# Tuning a nanobody against a Microvirga DUF6894 protein

The target, a DUF6894 domain-containing protein from Microvirga: MPRFYFDVRDGAKFMPDDAGVELDSLEAAQRVAAEAAAEAAAKIGQDCLLQDDAQDVRVEVRNEHRQRVLTVTVSLEIHRVEPPPCA

The starting nanobody: QVQLVESGGGLVQAGGSLRLSCAASESISNFAVMGWFRQAPGPEREFVATIFLRSGSAYYRNSVKGRFTISRDNAKNTVYLQMNNMKPEDTAVYYCAASDFFPFSTEKTADYWGQGTQVTVSS

Folding the sequences together gives this model.
């Protein structure tokens, strides 16, 4: 059964997965990666940790040969809207 | 300091059922994931099941799919592993783990571990 490795990148922080998870398919690995990226992004929002106007969370999936096979990115952006100017 | 305490281990006959509990000393909503690993005699802990605590989504080692179910009770700060139709190859020490982010890997990336609970399945 194939093993997949889920590395997490959050700005400059990189957290490699040394153990991996045995999953039935690449589709299953995609679902896990999407959930992991969404969970990490939700924690950033929950903690009100948006210091700058944008922050990315990326989950990079490697197969059992250590080759990258997919990436999931969640981006958080703040755009403050000024009142429109008088014409 | 976060403490994880496993309970519910013991001796069960093949085909039987057992439910493990992992009680946390703080709110489990503070973690991104919790899960179960097991170690038979041998060098490596193996992944059993994980649950994303915000969504409740669960993922399983293929050999336990359909037999094991991981669940949570936020009010009790507890994660459960329901193990049905148990087999002798399920015999191991079962460890609860928690982390601020997924995936779990070796002890270097899981932030917290329990002390383990013995599960023995007799034939």
């Amino acid at each position: 059964m194939p093993r997949f490795y889920f590395d997490v990148r959050d700005g400059a922080k990189f957290m490699p997965d040394d153990a991996g998870v045995e999953l039935d398919s690449l589709e299953a690995a995609q679902r896990v990666a999407a959930e992991a990226a969404a969970e990490a992004a939700a924690k950033i929002g929950q903690d009100c940790l948006l210091q700058d106007d944008a922050q990315d969370v990326r989950v990079e999936v490697r197969n059992e040969h250590r080759q990258r096979v997919l990436t999931v990115t969640v981006s958080l952006e703040i755009h403050r809207v000024e009142p429109p100017p008088c014409a | 300091q976060v403490q994880l305490v496993e309970s519910g281990g013991g001796l069960v006959q093949a085909g039987g059922s057992l439910r493990l509990s992992c009680a946390a000393s703080e709110s489990i909503s503070n973690f991104a994931v919790m899960g179960w690993f097991r170690q038979a005699p041998g060098p490596e802990r193996e992944f059993v099941a994980t649950i994303f605590l915000r969504s409740g989504s669960a993922y399983y080692r293929n050999s336990v799919k359909g037999r094991f179910t991981i669940s949570r009770d936020n009010a009790k700060n507890t994660v459960y592993l329901q193990m049905n139709n148990m087999k002798p190859e399920d015999t191991a020490v079962y460890y609860c783990a928690a982390s601020d982010f997924f995936p779990f890997s070796t002890e270097k990336t899981a932030d917290y571990w329990g002390q383990g609970t013995q599960v023995t399945v007799s034939s």

The site combines a helical face (Val32, Glu35, Ala36, Glu39, Lys43, Gln46), strand residues (Phe6, Val8, Lys13, Met15) and a loop from Pro16 to Glu22. The binder approaches mainly with CDR2 and CDR3. Numbering is sequential along each chain, not by an antibody scheme, and every swap is in the binder.

All structures, contacts and binding outcomes here are computed predictions, not measurements.

## Mutant 1

Two CDR1 swaps come first: serine 29 to leucine and alanine 32 to serine. Ser29 has no lasting contact, and Ala32 rests on the target's Glu39. The pair is predicted to strengthen binding, so both stay.

Leu29 hydrogen-bonds through its backbone to target Gln46, while Ser32 only grazes Glu39 and Lys43. Binder Asn30 and Arg54 also engage Lys43, suggesting a better seat along the helix.

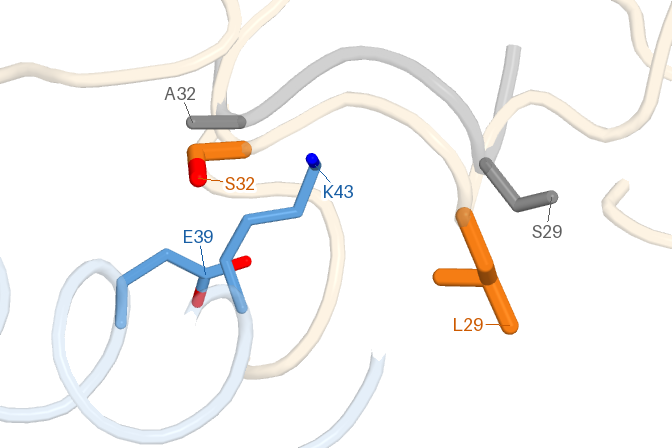
Alanine 32 to serine and serine 29 to leucine near target Glu39 and Lys43, with old side chains gray, new ones orange and target residues blue. These views use one predicted model apiece and draw its polar contacts as dashes; the discussion ignores those that don't recur across predictions.

## Mutant 2

In CDR3, we have phenylalanine 102 to valine, threonine 106 to serine and threonine 109 to tyrosine. Phe102 brushes target Val8 and Ala36, Thr106 lies against Ala19, and Thr109 holds nothing. The model says the interface strengthens, and all three carry forward.

Val102 sits on target Ala36, and Ser106 hydrogen-bonds to Asp18. Tyr109 covers Met15 and Pro16 and bonds to the Pro16 backbone. That added surface plausibly helps, though the credit can't be divided.

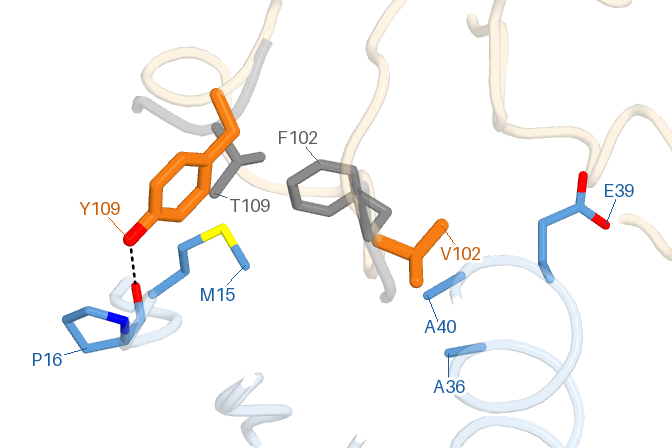
Phenylalanine 102 to valine and threonine 109 to tyrosine, with target Met15, Pro16 and Ala36.

## Mutant 3

The swaps are phenylalanine 52 to asparagine and serine 105 to valine. Phe52 lies across target Glu35, Ala36 and Glu39, and Ser105 hydrogen-bonds to the Gly20 backbone. The modeled complex weakens sharply, so both are dropped.

No reliable pose emerges. A small amide probably can't replace the ring's nonpolar cover of the helix, but Val105 may contribute.

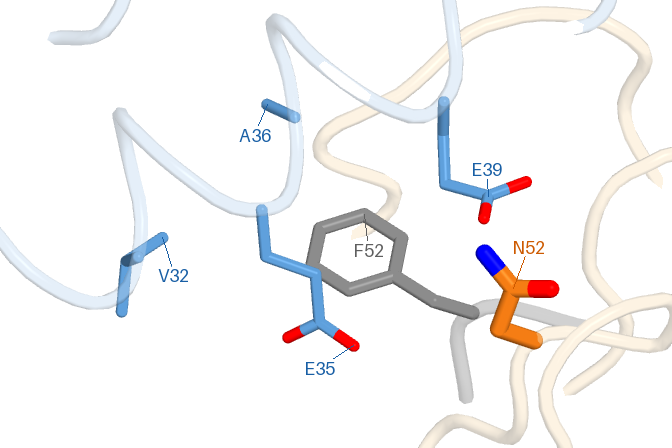
Phenylalanine 52 to asparagine, with target Glu35, Ala36 and Glu39.

## Mutant 4

Next are proline 103 to isoleucine and serine 105 to alanine. Pro103 skims target Phe6, Val8 and Asp17, and Ser105 has its bond to Gly20. The interface is likely better than that of the best design so far, and both swaps are kept.

Ile103 settles on target Val8 and Met15, and binder Val102 now also reaches Glu39 and Ala40. Ala105 makes only light contact. Better nonpolar packing seems to outweigh the lost hydrogen bond.

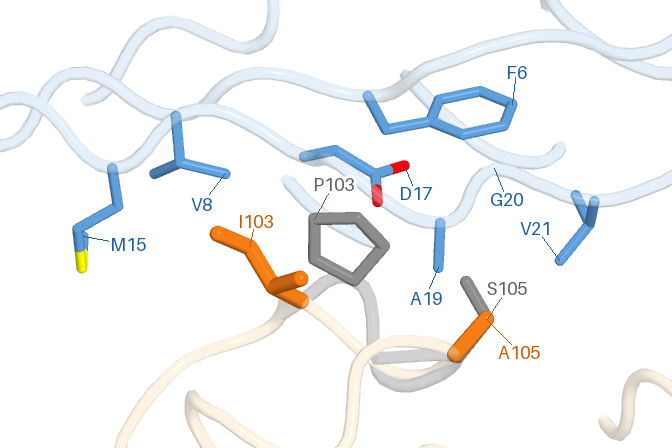
Proline 103 to isoleucine and serine 105 to alanine, with target Val8, Met15 and Gly20.

## Mutant 5

This one takes phenylalanine 101 to tyrosine and serine 106 to glutamate. Phe101 leans on target Lys13 and Met15, and Ser106 bonds to Asp18. It is predicted to perform worse, and is set aside.

Tyr101 keeps only Met15. Glu106 bonds to the target loop's backbone but puts a negative charge beside Asp17 and Asp18, so repulsion is a likely cost.

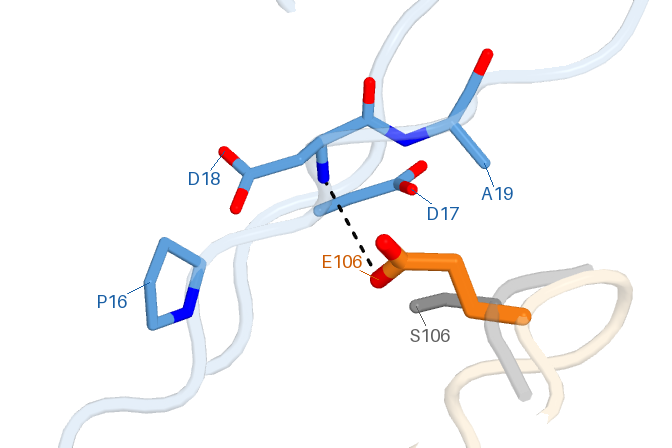
Serine 106 to glutamate, with target Asp17, Asp18 and Ala19.

## Mutant 6

Here the swaps are tyrosine 59 to leucine and isoleucine 103 to tryptophan. Tyr59 rests on target Val32, and Ile103 on Val8 and Met15. With both in place, the binder is expected to roughly match the best design so far, which stands.

Leu59 still covers Val32, so a ring seems optional there. Trp103 finds no lasting contact, and binder Phe104 shifts from Val21 toward Ala36, perhaps compensating.

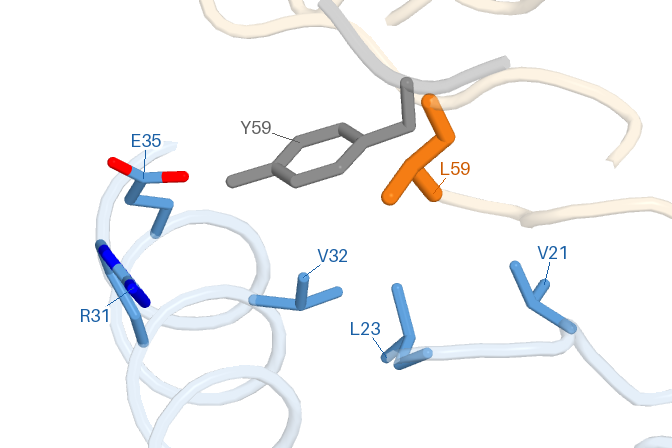
Tyrosine 59 to leucine, with target Val32 and Glu35.

## Mutant 7

Now come asparagine 30 to serine and phenylalanine 104 to isoleucine. Asn30 brushes target Lys43 and Gln46, while Phe104 contacts Val21 and Val32. Binding is predicted to strengthen, and both swaps carry forward.

Ile104 lodges against target Phe6 and Val21, and Ser30 stays peripheral. Binder Ser55 gains a hydrogen bond to Glu39, though Leu29 lets go of Gln46 and Ile103 of Val8. The branched side chain may suit this nonpolar patch better than a ring.

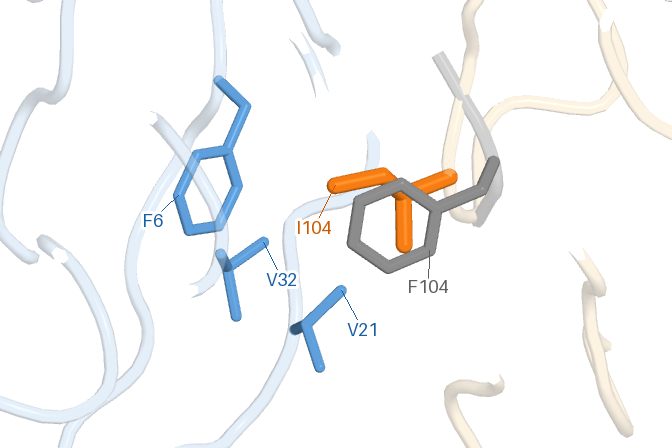
Phenylalanine 104 to isoleucine, with target Phe6, Val21 and Val32.

## Mutant 8

The swaps are isoleucine 104 to leucine and tyrosine 109 to arginine. Ile104 holds target Phe6 and Val21, and Tyr109 covers Met15 and Pro16. The model says the interface weakens greatly, and neither is kept.

Leu104 has no steady partner, and Arg109 retains the Pro16 backbone bond without the packing. Binder Ser55 also releases Glu39. Losing two nonpolar contact points together probably explains the drop.

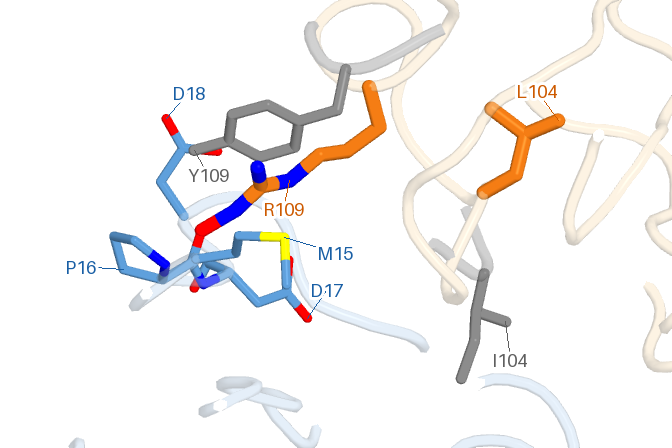
Tyrosine 109 to arginine and isoleucine 104 to leucine near target Met15 and Pro16, with the old binder overlaid on the new pose.

## Mutant 9

This pair is serine 57 to alanine and phenylalanine 101 to serine. Ser57 grazes target Glu35, and Phe101 lies on Lys13 and Met15. The modeled complex holds about as before, so the swaps aren't adopted.

Ala57 rests against Glu35. Ser101 still touches Met15 and hydrogen-bonds to Lys13, apparently a fair trade for the ring.

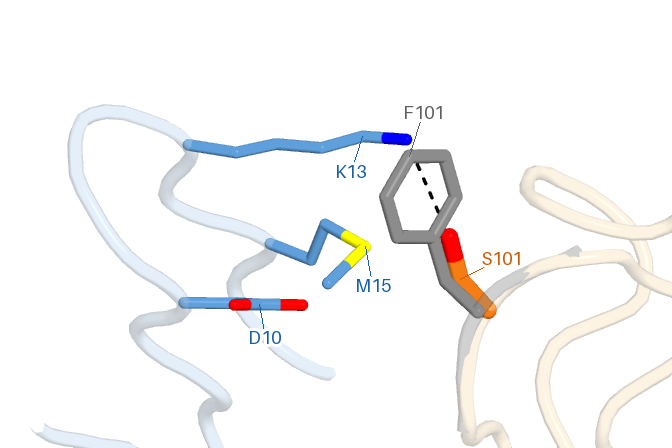
Phenylalanine 101 to serine, with target Lys13 and Met15.

## Mutant 10

Next are phenylalanine 31 to glutamine and phenylalanine 52 to tyrosine. Phe31 skims target Lys43, and Phe52 spans Glu35, Ala36 and Glu39. The predicted interface is far worse than that of the best design so far, and both are discarded.

Gln31 touches nothing steadily, while Tyr52 keeps the same partners. Binder Ile104 loses Phe6, and hydrogen bonds around Glu35 rearrange. The added hydroxyl may disturb the fit, but the contacts don't explain so large a loss.

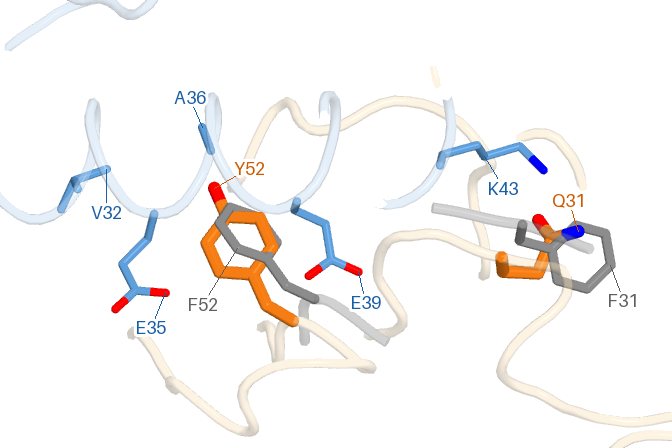
Phenylalanine 52 to tyrosine and phenylalanine 31 to glutamine, with target Glu35, Ala36, Glu39 and Lys43.

## Mutant 11

This mutant combines phenylalanine 52 to asparagine with lysine 108 to arginine. Phe52 covers the target helix, and Lys108 just reaches Asp18. It is predicted to perform far worse, and is dropped.

Again there is no trustworthy pose. Asn52 is shared with mutant 3, making it the stronger suspect.

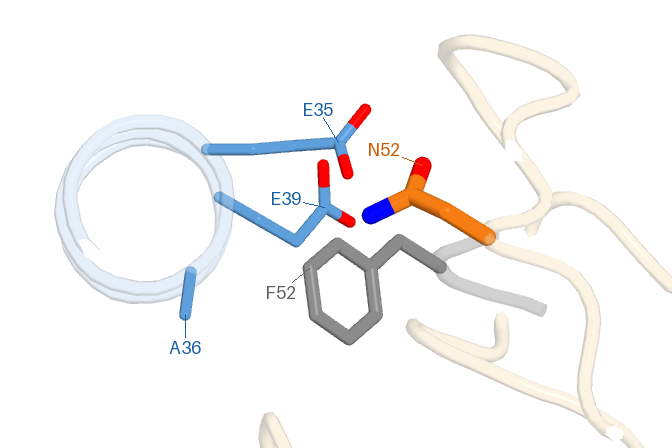
Phenylalanine 52 to asparagine, beside target Glu35, Ala36 and Glu39.

## Mutant 12

The swaps are serine 32 to histidine and serine 55 to aspartate. Ser32 brushes target Glu39 and Lys43, and Ser55 bonds to Glu39 through backbone and side chain. The binder is expected to fall far short of the best design so far, so neither stays.

The model can't place it with confidence. Asp55 would presumably repel Glu39, and His32 may crowd the helix.

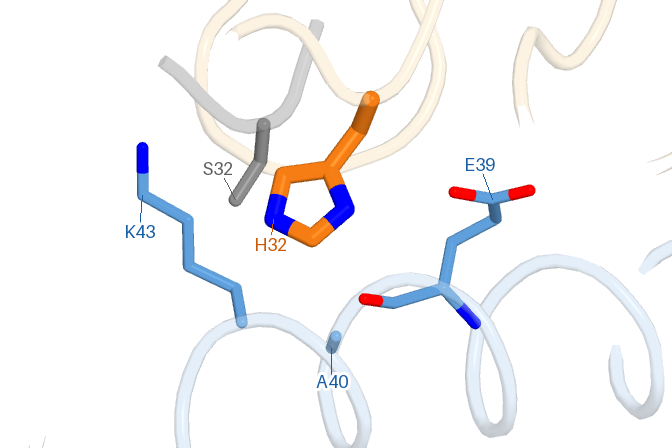
Serine 32 to histidine, with target Glu39, Ala40 and Lys43.

## Mutant 13

Here we have leucine 53 to valine and valine 102 to arginine. The Leu53 backbone bonds to target Glu39, and Val102 nestles against Ala36, Glu39 and Ala40. Binding is predicted to weaken substantially, and both are dropped.

Arg102 leaves the helix for target Met15, and binder Val53 and Ser55 no longer bond to Glu39. A long, charged side chain probably fits poorly over the two alanines, even with a glutamate nearby.

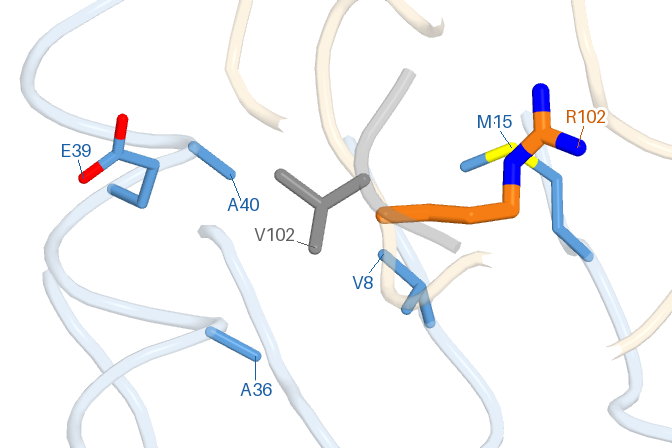
Valine 102 to arginine, with target Met15, Ala36, Glu39 and Ala40.

## Mutant 14

This one takes phenylalanine 101 to tyrosine and isoleucine 104 to threonine. Phe101 contacts target Lys13 and Met15, and Ile104 contacts Phe6 and Val21. The model says the interface weakens, so neither is kept.

Tyr101 keeps both partners and adds a bond to Lys13. The smaller, more polar Thr104 merely grazes its patch, and CDR2 loses bonds to Glu39. Poorer packing is a plausible cause, though Tyr101 also appears in mutant 5.

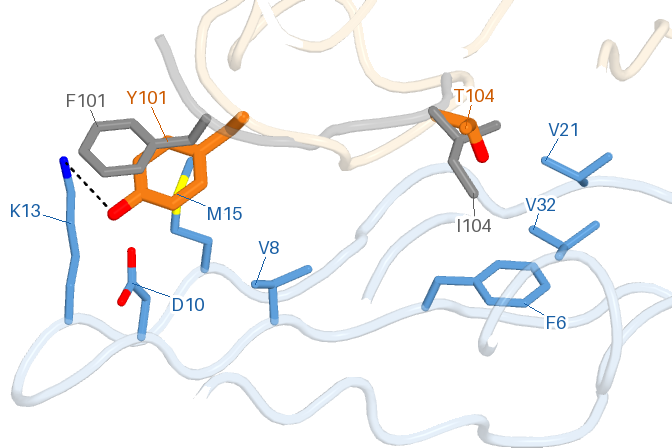
Phenylalanine 101 to tyrosine and isoleucine 104 to threonine, with target Phe6, Lys13, Met15 and Val21.

## Mutant 15

The swaps are phenylalanine 31 to glutamate and lysine 108 to tyrosine. The old residues lightly touch target Lys43 and Asp18, respectively. The modeled complex weakens, and both are set aside.

Glu31 forms no salt bridge with Lys43, and Tyr108 leans on Asp18. The contacts don't explain the loss, though a more negative binder may suit this acidic site less well.

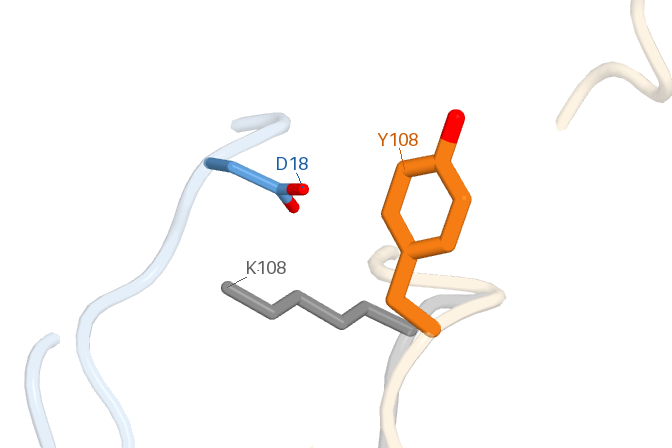
Lysine 108 to tyrosine, with target Asp18.

## Mutant 16

Next are tyrosine 59 to aspartate and aspartate 100 to glycine. Tyr59 covers target Val32 and bonds to Glu35, while Asp100 skims Lys43. The interface is likely worse than that of the best design so far, which stands.

Asp59 forms a salt bridge with target Arg31 but abandons Val32, which leucine still covers in mutant 6. That nonpolar contact may matter more. Gly100 still skims Lys43 and could also loosen CDR3.

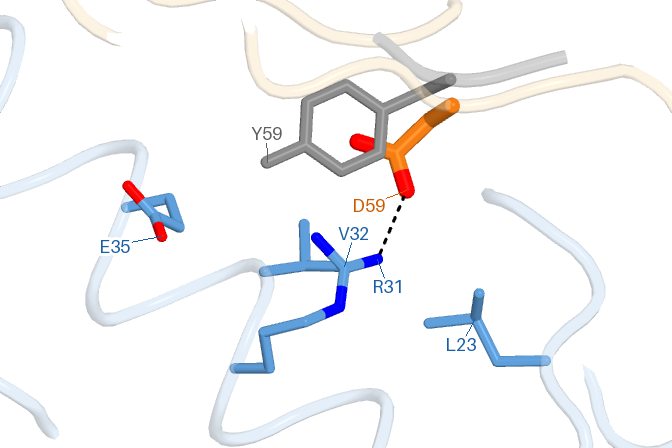
Tyrosine 59 to aspartate, with target Arg31, Val32 and Glu35.

## Mutant 17

The swaps are phenylalanine 52 to leucine, serine 57 to alanine and lysine 108 to arginine. Phe52 spans the target helix, Ser57 brushes Glu35, and Lys108 brushes Asp18. Predicted performance is on a par with the best design so far, and none is adopted.

Leu52 holds Glu35 and Glu39, though not Ala36, and the other two remain light contacts. Position 52 seems to need nonpolar bulk more than aromaticity. Tolerance of Arg108 further implicates Asn52 in mutant 11.

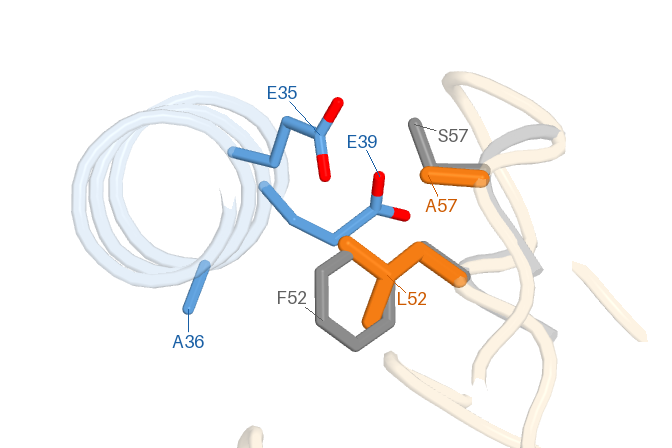
Phenylalanine 52 to leucine and serine 57 to alanine, with target Glu35, Ala36 and Glu39.

## Mutant 18

This mutant has arginine 54 to glutamate and isoleucine 104 to phenylalanine. Arg54 stretches along target Glu39, Ala42 and Lys43 and bonds to Gln46, while Ile104 sits on Phe6 and Val21. The binder is expected to badly underperform the best design so far, so both are dropped.

Glu54 keeps only Glu39, setting acid beside acid, and Phe104 trades Phe6 for Val32. Earlier leading designs carry Phe104, so the charge reversal is probably the larger cost.

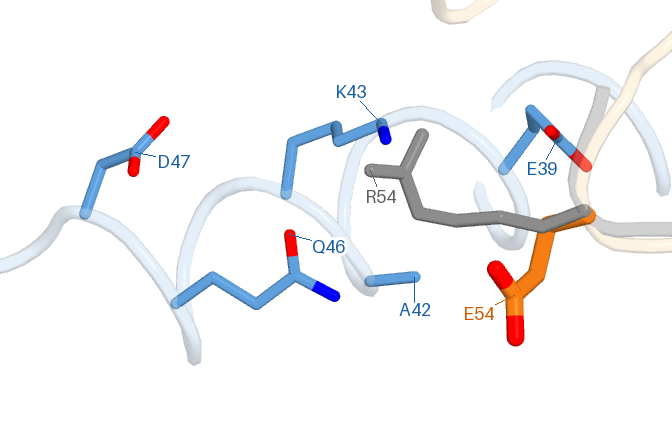
Arginine 54 to glutamate, with target Glu39, Ala42, Lys43 and Gln46.

## What this target wants

The best design overall is mutant 7, which also carries the swaps of mutants 1, 2 and 4. Its modeled interface is confident, and it is predicted to bind far better than the start.

Its sequence: QVQLVESGGGLVQAGGSLRLSCAASESILSFSVMGWFRQAPGPEREFVATIFLRSGSAYYRNSVKGRFTISRDNAKNTVYLQMNNMKPEDTAVYYCAASDFVIIASEKYADYWGQGTQVTVSS

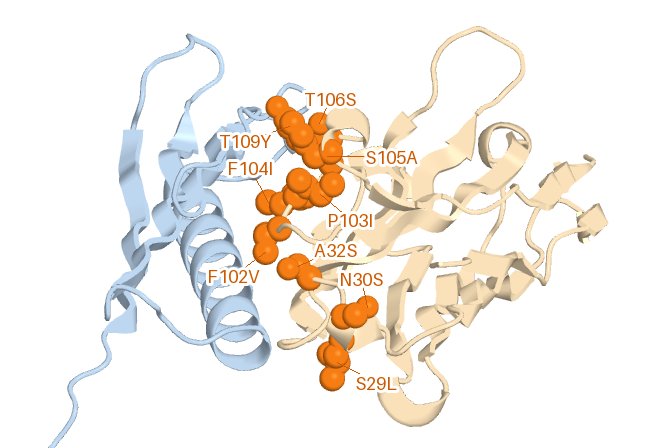
The final complex, with the target pale blue, the binder pale orange and side chains that differ from the start as orange spheres.

Since swaps always come in groups, these preferences are inferences. In CDR2, the predictions favor phenylalanine or leucine at 52 against the target helix, and tyrosine or leucine at 59 over Val32. Between them, binder residues 53 to 55 hydrogen-bond to target Glu39, with Ser55 adding its hydroxyl and Arg54 reaching on to Gln46.

In CDR3, they favor compact, branched side chains: Val102 over target Ala36 and Ala40, and Ile104 against Phe6 and Val21. Small, neutral Ser106 suits Asp18, and Tyr109 covers Met15 and Pro16. Positions 57, 101 and 103 look more forgiving, although both Tyr101 mutants fare worse.

The predictions argue against acids at binder positions 54, 55, 59 and 106, polar groups at 52, arginine at 102, and swaps that give up the packing at 104 or 109.